The target is the bacterial UPF0235 protein E6J13_16115.

Target sequence: MTAATTRLKVRVSPGSRRPGIAGRHGDAWKVRVAAPPEDGKANEAVLRLLAETLDVPRSSVTLVSGQTSRDKIVVLNGLEQAQTERLLASAGKEGER

Starting nanobody, numbered sequentially along the chain: QVQLQESGGGLVQPGGSLRLSCAASGRTFGTRHDSWFRQAPGKEREFVATAMVRTGRTFYADSVQGRFTVSRDNAKNTVYLQMNSLKPEDTAVYYCAILRVLPSGELQFYWGQGTQVTVSS

The predicted pose of the binder on its target:
């Protein structure tokens, strides 16, 4: 039995007054966070938002690329890719309207 | 240390219905997702449905949206998949899976052994 792993491309909008999953653009998920970009605050906010949206512990969500970029790669240990994509799609529809 | 056993599969005609059951036993504390996957011969395993245990929200693959319903009976520690309006392309081995958060915070994904669903005239 092999542990599932999900890899996501994320485009981050820091300093947003409407935090949430904002849908998909291409192969990336648009994510808005209230936290400012400095001192890793936006990074932490993105990872926490993903964990909360997917109902998994923060420790299972890891930033593996894009520490200083709006374009990030996040890995979720223990989550299956297609399932995760469906959950985010549902959350994004709620955040758009 | 979670054991999952599916049941309820079988042969059914197109347009028919089946209800799959997944009995969970063992240490199920910390379960967060109740999921169903399926795998047809020669294809990759694909996602079918998930219920989030803590919120009750449900999510479905596009191919089954509106036809399948995932649910849980907490008293029986059993997960269900109600499959209506079945089509030949629904033919697959269906697997129950749960995502459990251990006391350490680690995620573990447990799979059942699968139950065959065959939709054919």
């Amino acid at each position: 039995m092999t542990a599932a792993t999900t890899r996501l491309k994320v485009r981050v909008s820091p300093g947003s007054r409407r935090p949430g999953i904002a849908g998909r653009h291409g192969d990336a998920w648009k994510v808005r966070v209230a936290a400012p970009p400095e001192d890793g605050k936006a990074n932490e906010a993105v990872l926490r938002l993903l964990a909360e949206t997917l109902d998994v512990p923060r420790s299972s969500v890891t930033l593996v690329s894009g520490q200083t970029s709006r374009d990030k790669i996040v890995v979720l240990n223990g989550l299956e890719q297609a399932q995760t994509e469906r959950l985010l799609a549902s959350a994004g529809k709620e955040g758009e309207r | 240390q979670v054991q999952l056993q599916e049941s309820g599969g079988g042969l059914v005609q197109p347009g028919g219905s089946l209800r799959l059951s997944c009995a969970a036993s063992g240490r199920t504390f910390g379960t967060r997702h109740d999921s169903w996957f399926r795998q047809a011969p020669g294809k990759e395993r694909e996602f079918v449905a998930t219920a989030m245990v803590r919120t009750g929200r449900t999510f479905y693959a596009d191919s089954v949206q509106g036809r399948f319903t995932v649910s849980r009976d907490n008293a029986k520690n059993t997960v269900y998949l109600q499959m209506n309006s079945l089509k030949p392309e629904d033919t697959a081995v269906y697997y129950c899976a749960i995502l459990r958060v251990l006391p350490s915070g680690e995620l573990q994904f447990y799979w059942g052994q699968g139950t065959q669903v065959t939709v054919s005239s």

All structures and binding effects described here are computed predictions, not measurements.

Phe59→Val + Phe109→Tyr is predicted to bind more tightly than the starting nanobody and becomes the baseline. In CDR3, Phe109 only grazes the target, whereas Tyr109 lies against target Ala4, Leu79 and Glu80 and hydrogen-bonds to Gln83 and the Glu80 backbone. In CDR2, the smaller Val59 keeps target Leu87 but gives up Ser90. Either mutation could account for the gain.

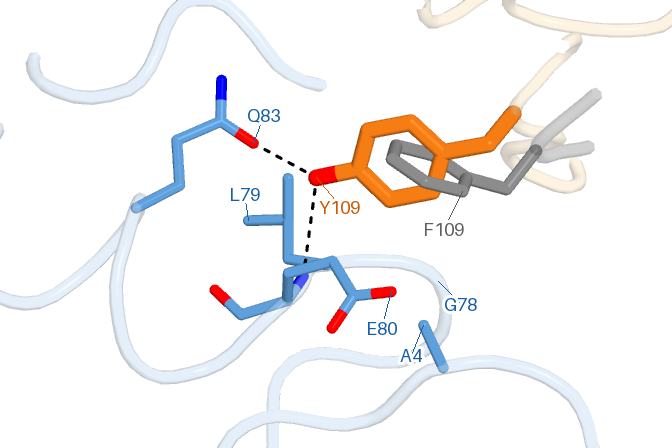
Phe109→Tyr near target Leu79, Glu80 and Gln83, with the old side chain gray, the new one orange and target residues blue. Only one of the repeated predictions is pictured each time, with dashes for its possible hydrogen bonds; the text goes by what most predictions agree on, which may be fewer bonds.

Arg32→Gln + Thr50→Ile is predicted to bind much more weakly than the baseline. Arg32 in CDR1 forms a salt bridge and a backbone hydrogen bond with target Asp55, which neutral glutamine merely brushes. In CDR2, Ile50 replaces threonine's hydrogen bond to target Gln83 with nonpolar contact at Gln83 and Leu87. Both losses may matter.

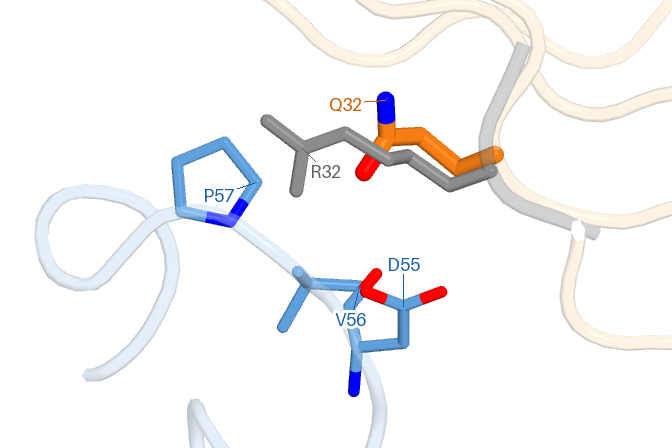
Arg32→Gln beside target Asp55, Val56 and Pro57.

Thr50→Pro also gives far weaker predicted binding. No reliable pose emerges, so the new contacts are unknown. Proline lacks the hydroxyl that bonds to target Gln83 and may also distort the nanobody's backbone.

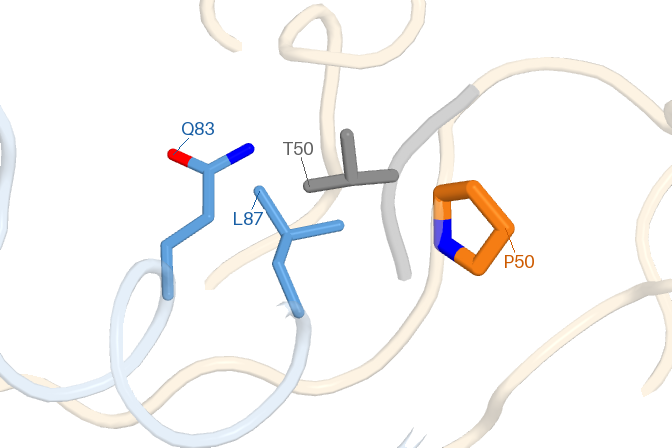
Thr50→Pro with target Gln83 and Leu87.

With Thr50→Leu + Leu107→Arg, the nanobody is predicted to bind much more weakly. Leu50 touches target Gln83 and Leu87 but cannot hydrogen-bond through its side chain. In CDR3, Arg107 keeps target Pro57, reaches Asn77 and bonds to Ser60, but leaves Val56, Gly78 and Leu79. Replacing Thr50 is the common thread in these large drops, though Arg107 may contribute here.

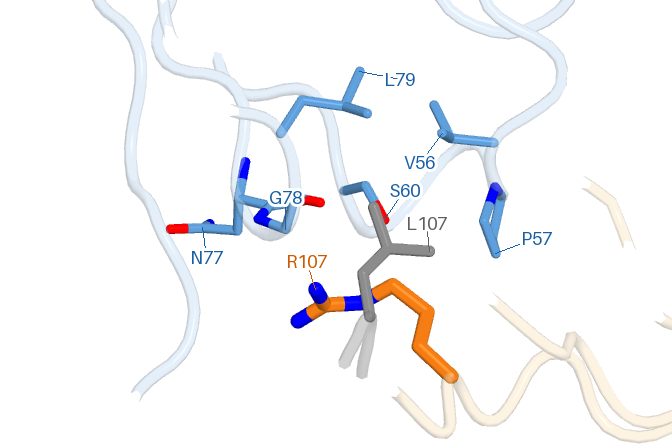
Leu107→Arg among target Val56, Pro57, Ser60, Asn77 and Leu79.

Tyr109→Arg leaves predicted binding about the same, and the baseline keeps tyrosine. Arginine loses the ring's packing against target Ala4, Leu79 and Glu80, but forms a salt bridge with Glu80 and still bonds to Gln83. The charge pair plausibly offsets the lost packing.

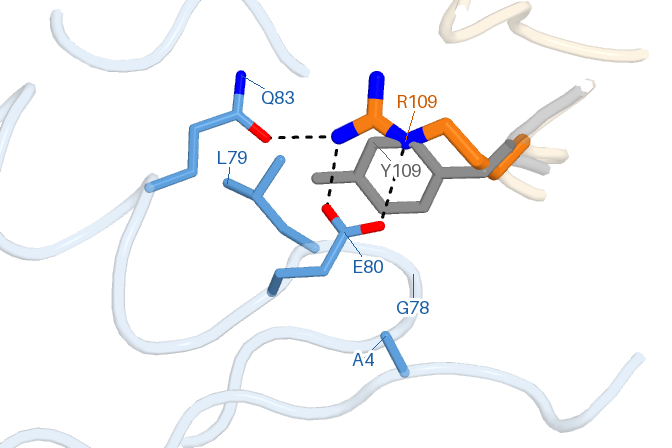
Tyr109→Arg near target Ala4, Glu80 and Gln83.

Ser35→Asp, in CDR1, is predicted to bind more weakly. Aspartate still hydrogen-bonds to target Gln83, but binder Leu107 loses target Leu79, and binder Tyr109 loses its bond to the Glu80 backbone. A larger, charged side chain may be hard to accommodate here.

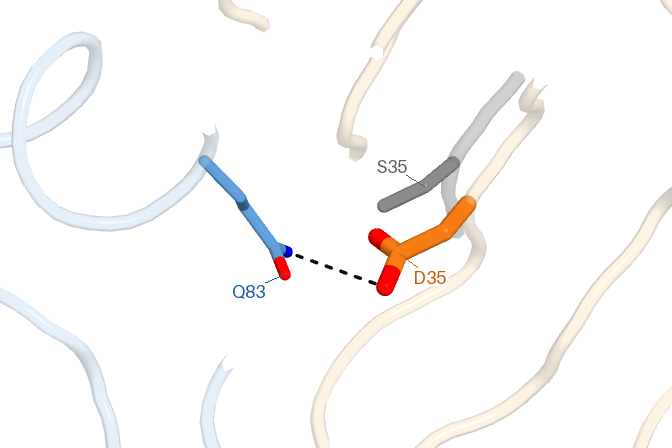
Ser35→Asp beside target Gln83.

Leu107→Tyr makes little predicted difference and is not kept. The ring retains target Pro57, Ser60 and Gly78 and adds Asn77, while leaving Val56 and Leu79. Binder His33 and Tyr109 also lose hydrogen bonds without evident cost, so this part of the interface seems accommodating.

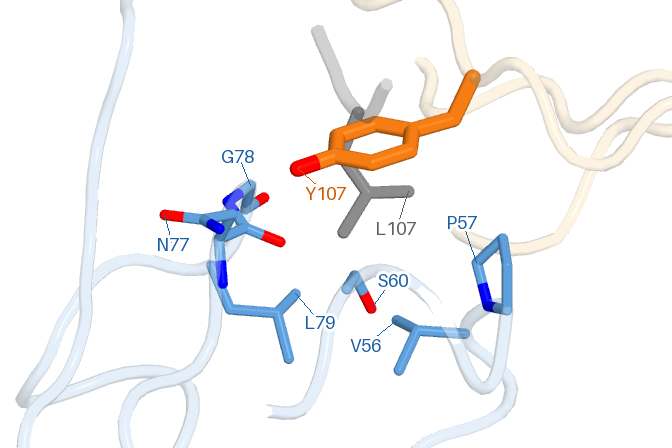
Leu107→Tyr near target Pro57, Ser60, Asn77 and Gly78.

The Asp34→Glu variant is predicted to bind more tightly and becomes the baseline. Neither side chain at this CDR1 position makes steady contact with the target. Binder His33 gains target Leu79 but loses its bond to Gln83, and binder Leu107 trades target Val56 for Asn77. These shifts do not clearly explain the gain, which may come indirectly from loop shape.

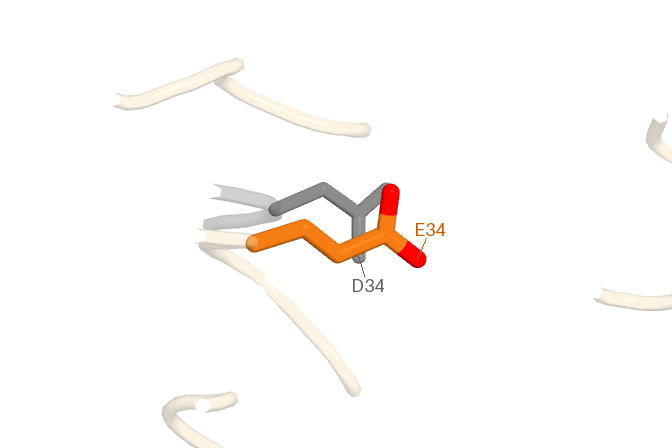
Asp34→Glu, with no target residue close enough to draw.

For Arg32→Gly, predicted binding is far weaker. The salt bridge and packing against target Asp55 disappear, and glycine makes no lasting contact. This isolates position 32 as important, probably through the charge pair, although glycine may also loosen CDR1.

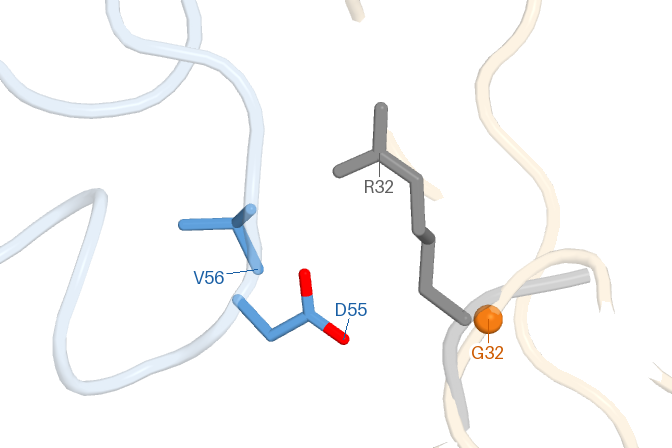
Arg32→Gly beside target Asp55 and Val56.

Val59→Ile is predicted to bind more weakly. Isoleucine keeps valine's contacts with target Arg86 and Leu87 and also reaches Gln83. No lost contact explains the result, but the extra methyl group may crowd the target helix.

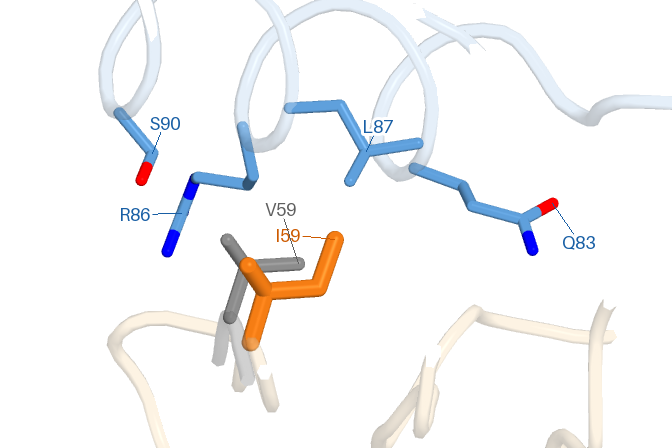
Val59→Ile against target Gln83, Arg86, Leu87 and Ser90.

Combining Ser35→Tyr + Arg54→Ala yields a variant predicted to bind much more weakly. Tyr35 presses a bulky ring against target Gln83 in place of serine's hydrogen bond. In CDR2, Ala54 loses arginine's salt bridge to target Asp55. This variant alone cannot separate the two effects.

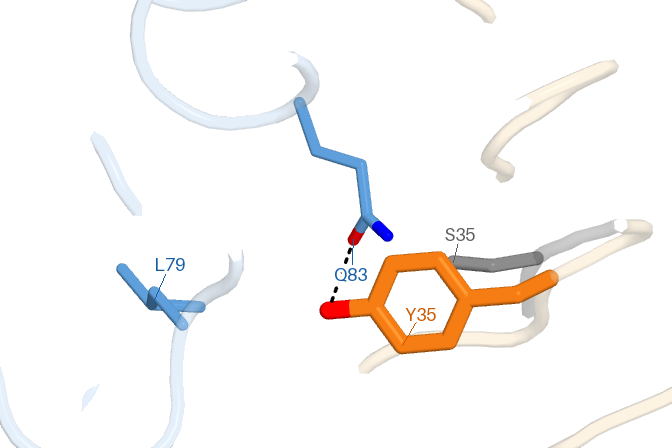
Ser35→Tyr near target Leu79 and Gln83.

Arg54→Ala + Leu107→Ile is predicted to bind about as well as the baseline, which stays in place. The salt bridge from position 54 to target Asp55 is again lost, and Ile107 keeps target Pro57 but not Asn77. Unless isoleucine compensates, that bridge is dispensable, which points to Tyr35 as the main problem in the previous variant.

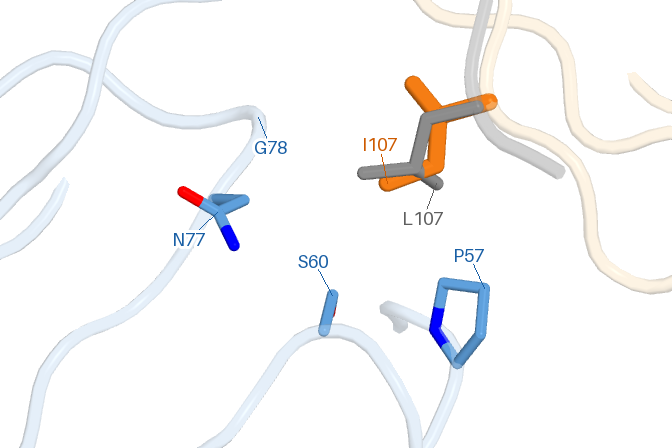
Leu107→Ile near target Pro57, Ser60 and Asn77.

His33→Tyr, in CDR1, is predicted to bind more tightly and is carried into the baseline. Like histidine, tyrosine hydrogen-bonds to the backbone of target Leu54 and touches Leu79, but it also nestles against Leu54, Gln83 and Leu87. The larger ring probably fills this leucine-lined patch better.

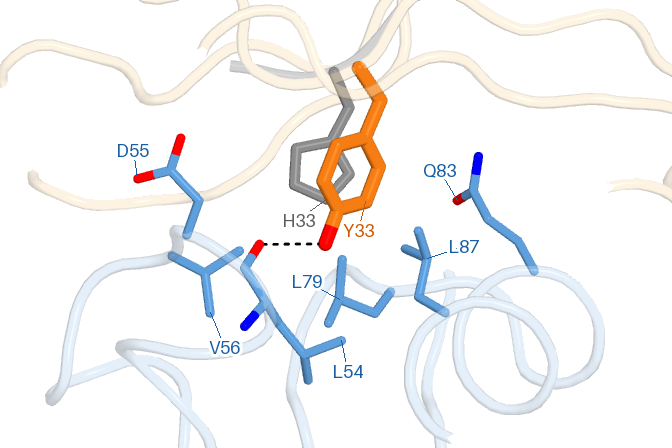
His33→Tyr among target Leu54, Leu79, Gln83 and Leu87.

The pair Arg32→Tyr + Val101→Leu is predicted to bind more weakly. Tyr32 rests against target Val56 and Pro57 instead of bonding to Asp55, while Leu101 in CDR3 touches target Pro57 just as valine does. Binder Arg57 also loses its salt bridge to target Glu94. Given the glycine result, removing Arg32 is the likelier cause.

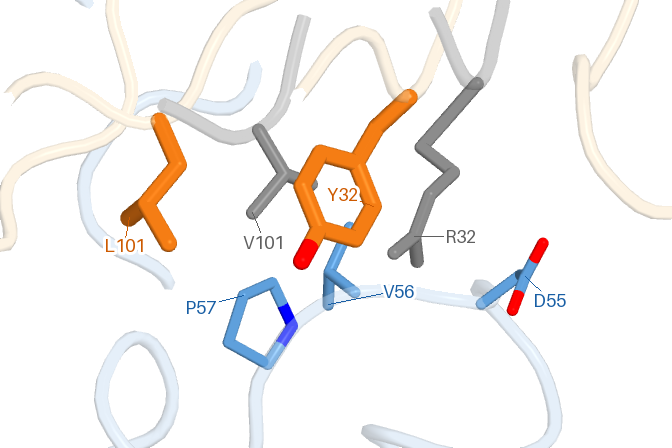
Arg32→Tyr + Val101→Leu around target Asp55, Val56 and Pro57.

Arg57→Asn + Val59→Arg, both in CDR2, is predicted to bind far more weakly. The pose shifts: Asn57 loses the salt bridge to target Glu94, and Arg59 leaves target Arg86 and Leu87 to skim Pro37 and Thr68. Binder Arg32 no longer pairs with target Asp55. Repulsion between Arg59 and target Arg86 could drive the shift, as could the missing Glu94 bridge.

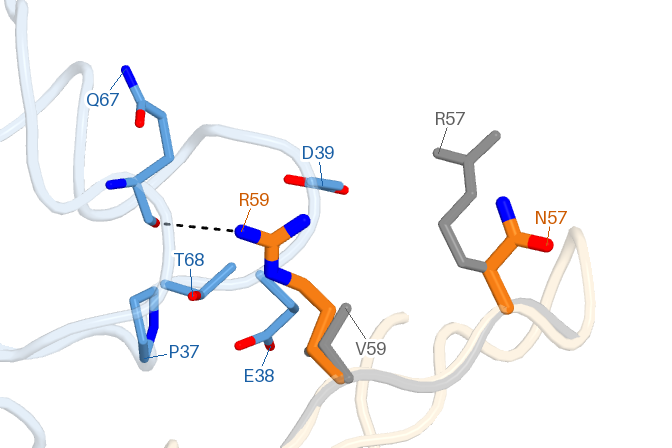
Val59→Arg + Arg57→Asn near target Pro37 and Thr68, with the old binder laid onto the new pose.

Predicted binding is essentially unchanged by Tyr109→Phe, so tyrosine stays. Phenylalanine still meets target Ala4 and Glu80, but loses Leu79 and the hydrogen bonds to Gln83 and the Glu80 backbone. The hydroxyl thus seems to add little in this baseline, which cautions against crediting it with the first variant's gain.

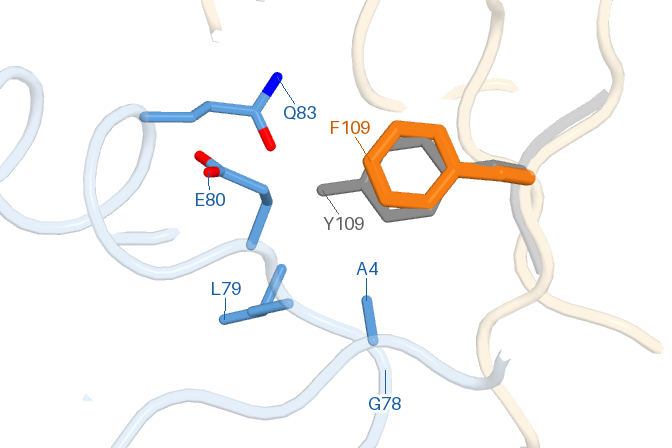
Tyr109→Phe near target Ala4, Leu79, Glu80 and Gln83.

Arg54→Lys has no clear effect on predicted binding and is not adopted. Lysine still touches target Asp55 but forms no salt bridge. As with alanine, the loss is tolerated, perhaps because binder Arg32 already pairs with that aspartate.

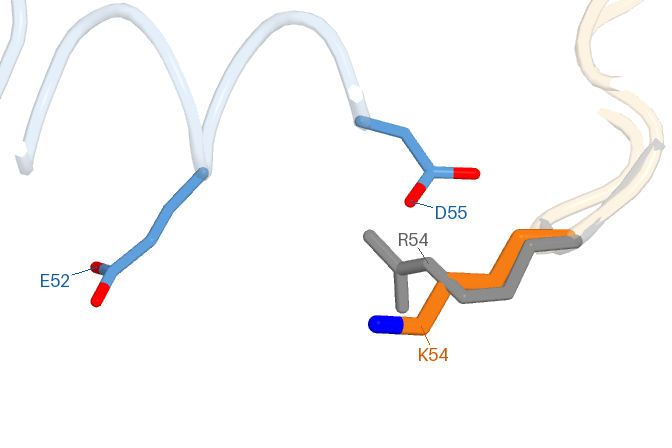
Arg54→Lys near target Glu52 and Asp55.

With Ser35→Ala, predicted binding holds steady, and the baseline keeps serine. The hydrogen bond to target Gln83 is lost, while binder Thr50 gains packing against that residue. Set beside the aspartate and tyrosine variants, this suggests that small size matters more at position 35 than the bond does.

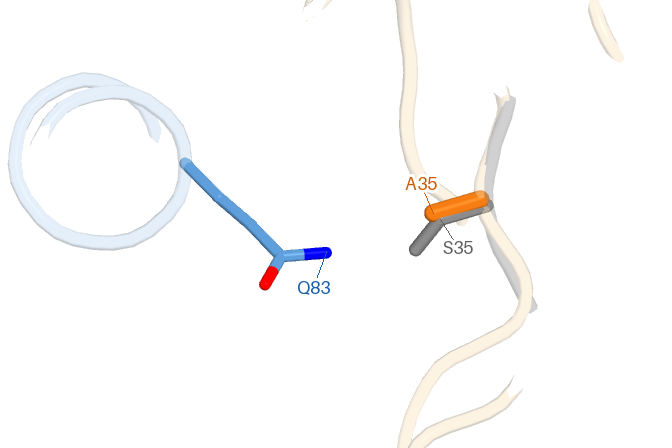
Ser35→Ala beside target Gln83.

Arg32→Asn + Leu99→Ser is predicted to bind much more weakly. Asn32 keeps the hydrogen bond to the backbone of target Asp55 but cannot form the salt bridge. In CDR3, Ser99 loses leucine's light touch on target Gly78 and Leu79, and binder Tyr109 slips off target Ala4 and Leu79. The drop matches the other Arg32 replacements, though Ser99 may share in it.

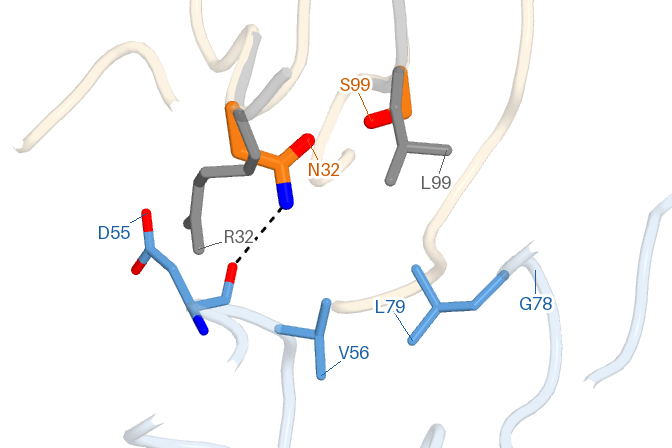
Arg32→Asn + Leu99→Ser with target Asp55, Val56, Gly78 and Leu79.

The best design carries His33→Tyr + Asp34→Glu + Phe59→Val + Phe109→Tyr. It is predicted to bind much more tightly than the starting nanobody, and its interface is modelled with confidence.

Final sequence: QVQLQESGGGLVQPGGSLRLSCAASGRTFGTRYESWFRQAPGKEREFVATAMVRTGRTVYADSVQGRFTVSRDNAKNTVYLQMNSLKPEDTAVYYCAILRVLPSGELQYYWGQGTQVTVSS

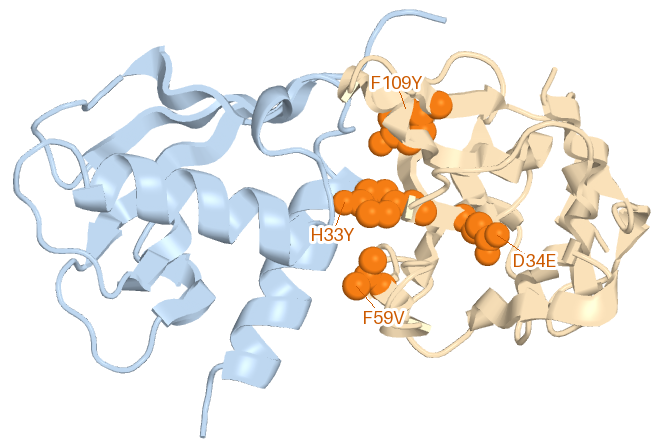
The final complex, with the target pale blue, the binder pale orange and side chains that differ from the start as orange spheres.

For this target, the predictions favor a binder that pairs with Asp55 and fits closely around Leu54, Leu79, Gln83 and Leu87. On the nanobody, that means arginine at 32 for the salt bridge, tyrosine at 33 to fill the leucine patch and threonine at 50 to hydrogen-bond to target Gln83. Position 35 suits a small, uncharged side chain, and valine does better than isoleucine at 59. Glutamate is preferred to aspartate at 34, for reasons the contacts leave unclear.

Binder Arg57 and Asp62 form salt bridges with target Glu94 and Arg86, respectively, and are reasonable to retain, though neither is tested alone. Positions 54, 107 and 109 are more forgiving, and the salt bridge from 54 and the hydroxyl at 109 appear optional. The predictions argue against removing the charge at 32, putting proline or a larger nonpolar residue at 50, adding bulk or negative charge at 35, and combining arginine at 59 with the loss of Arg57.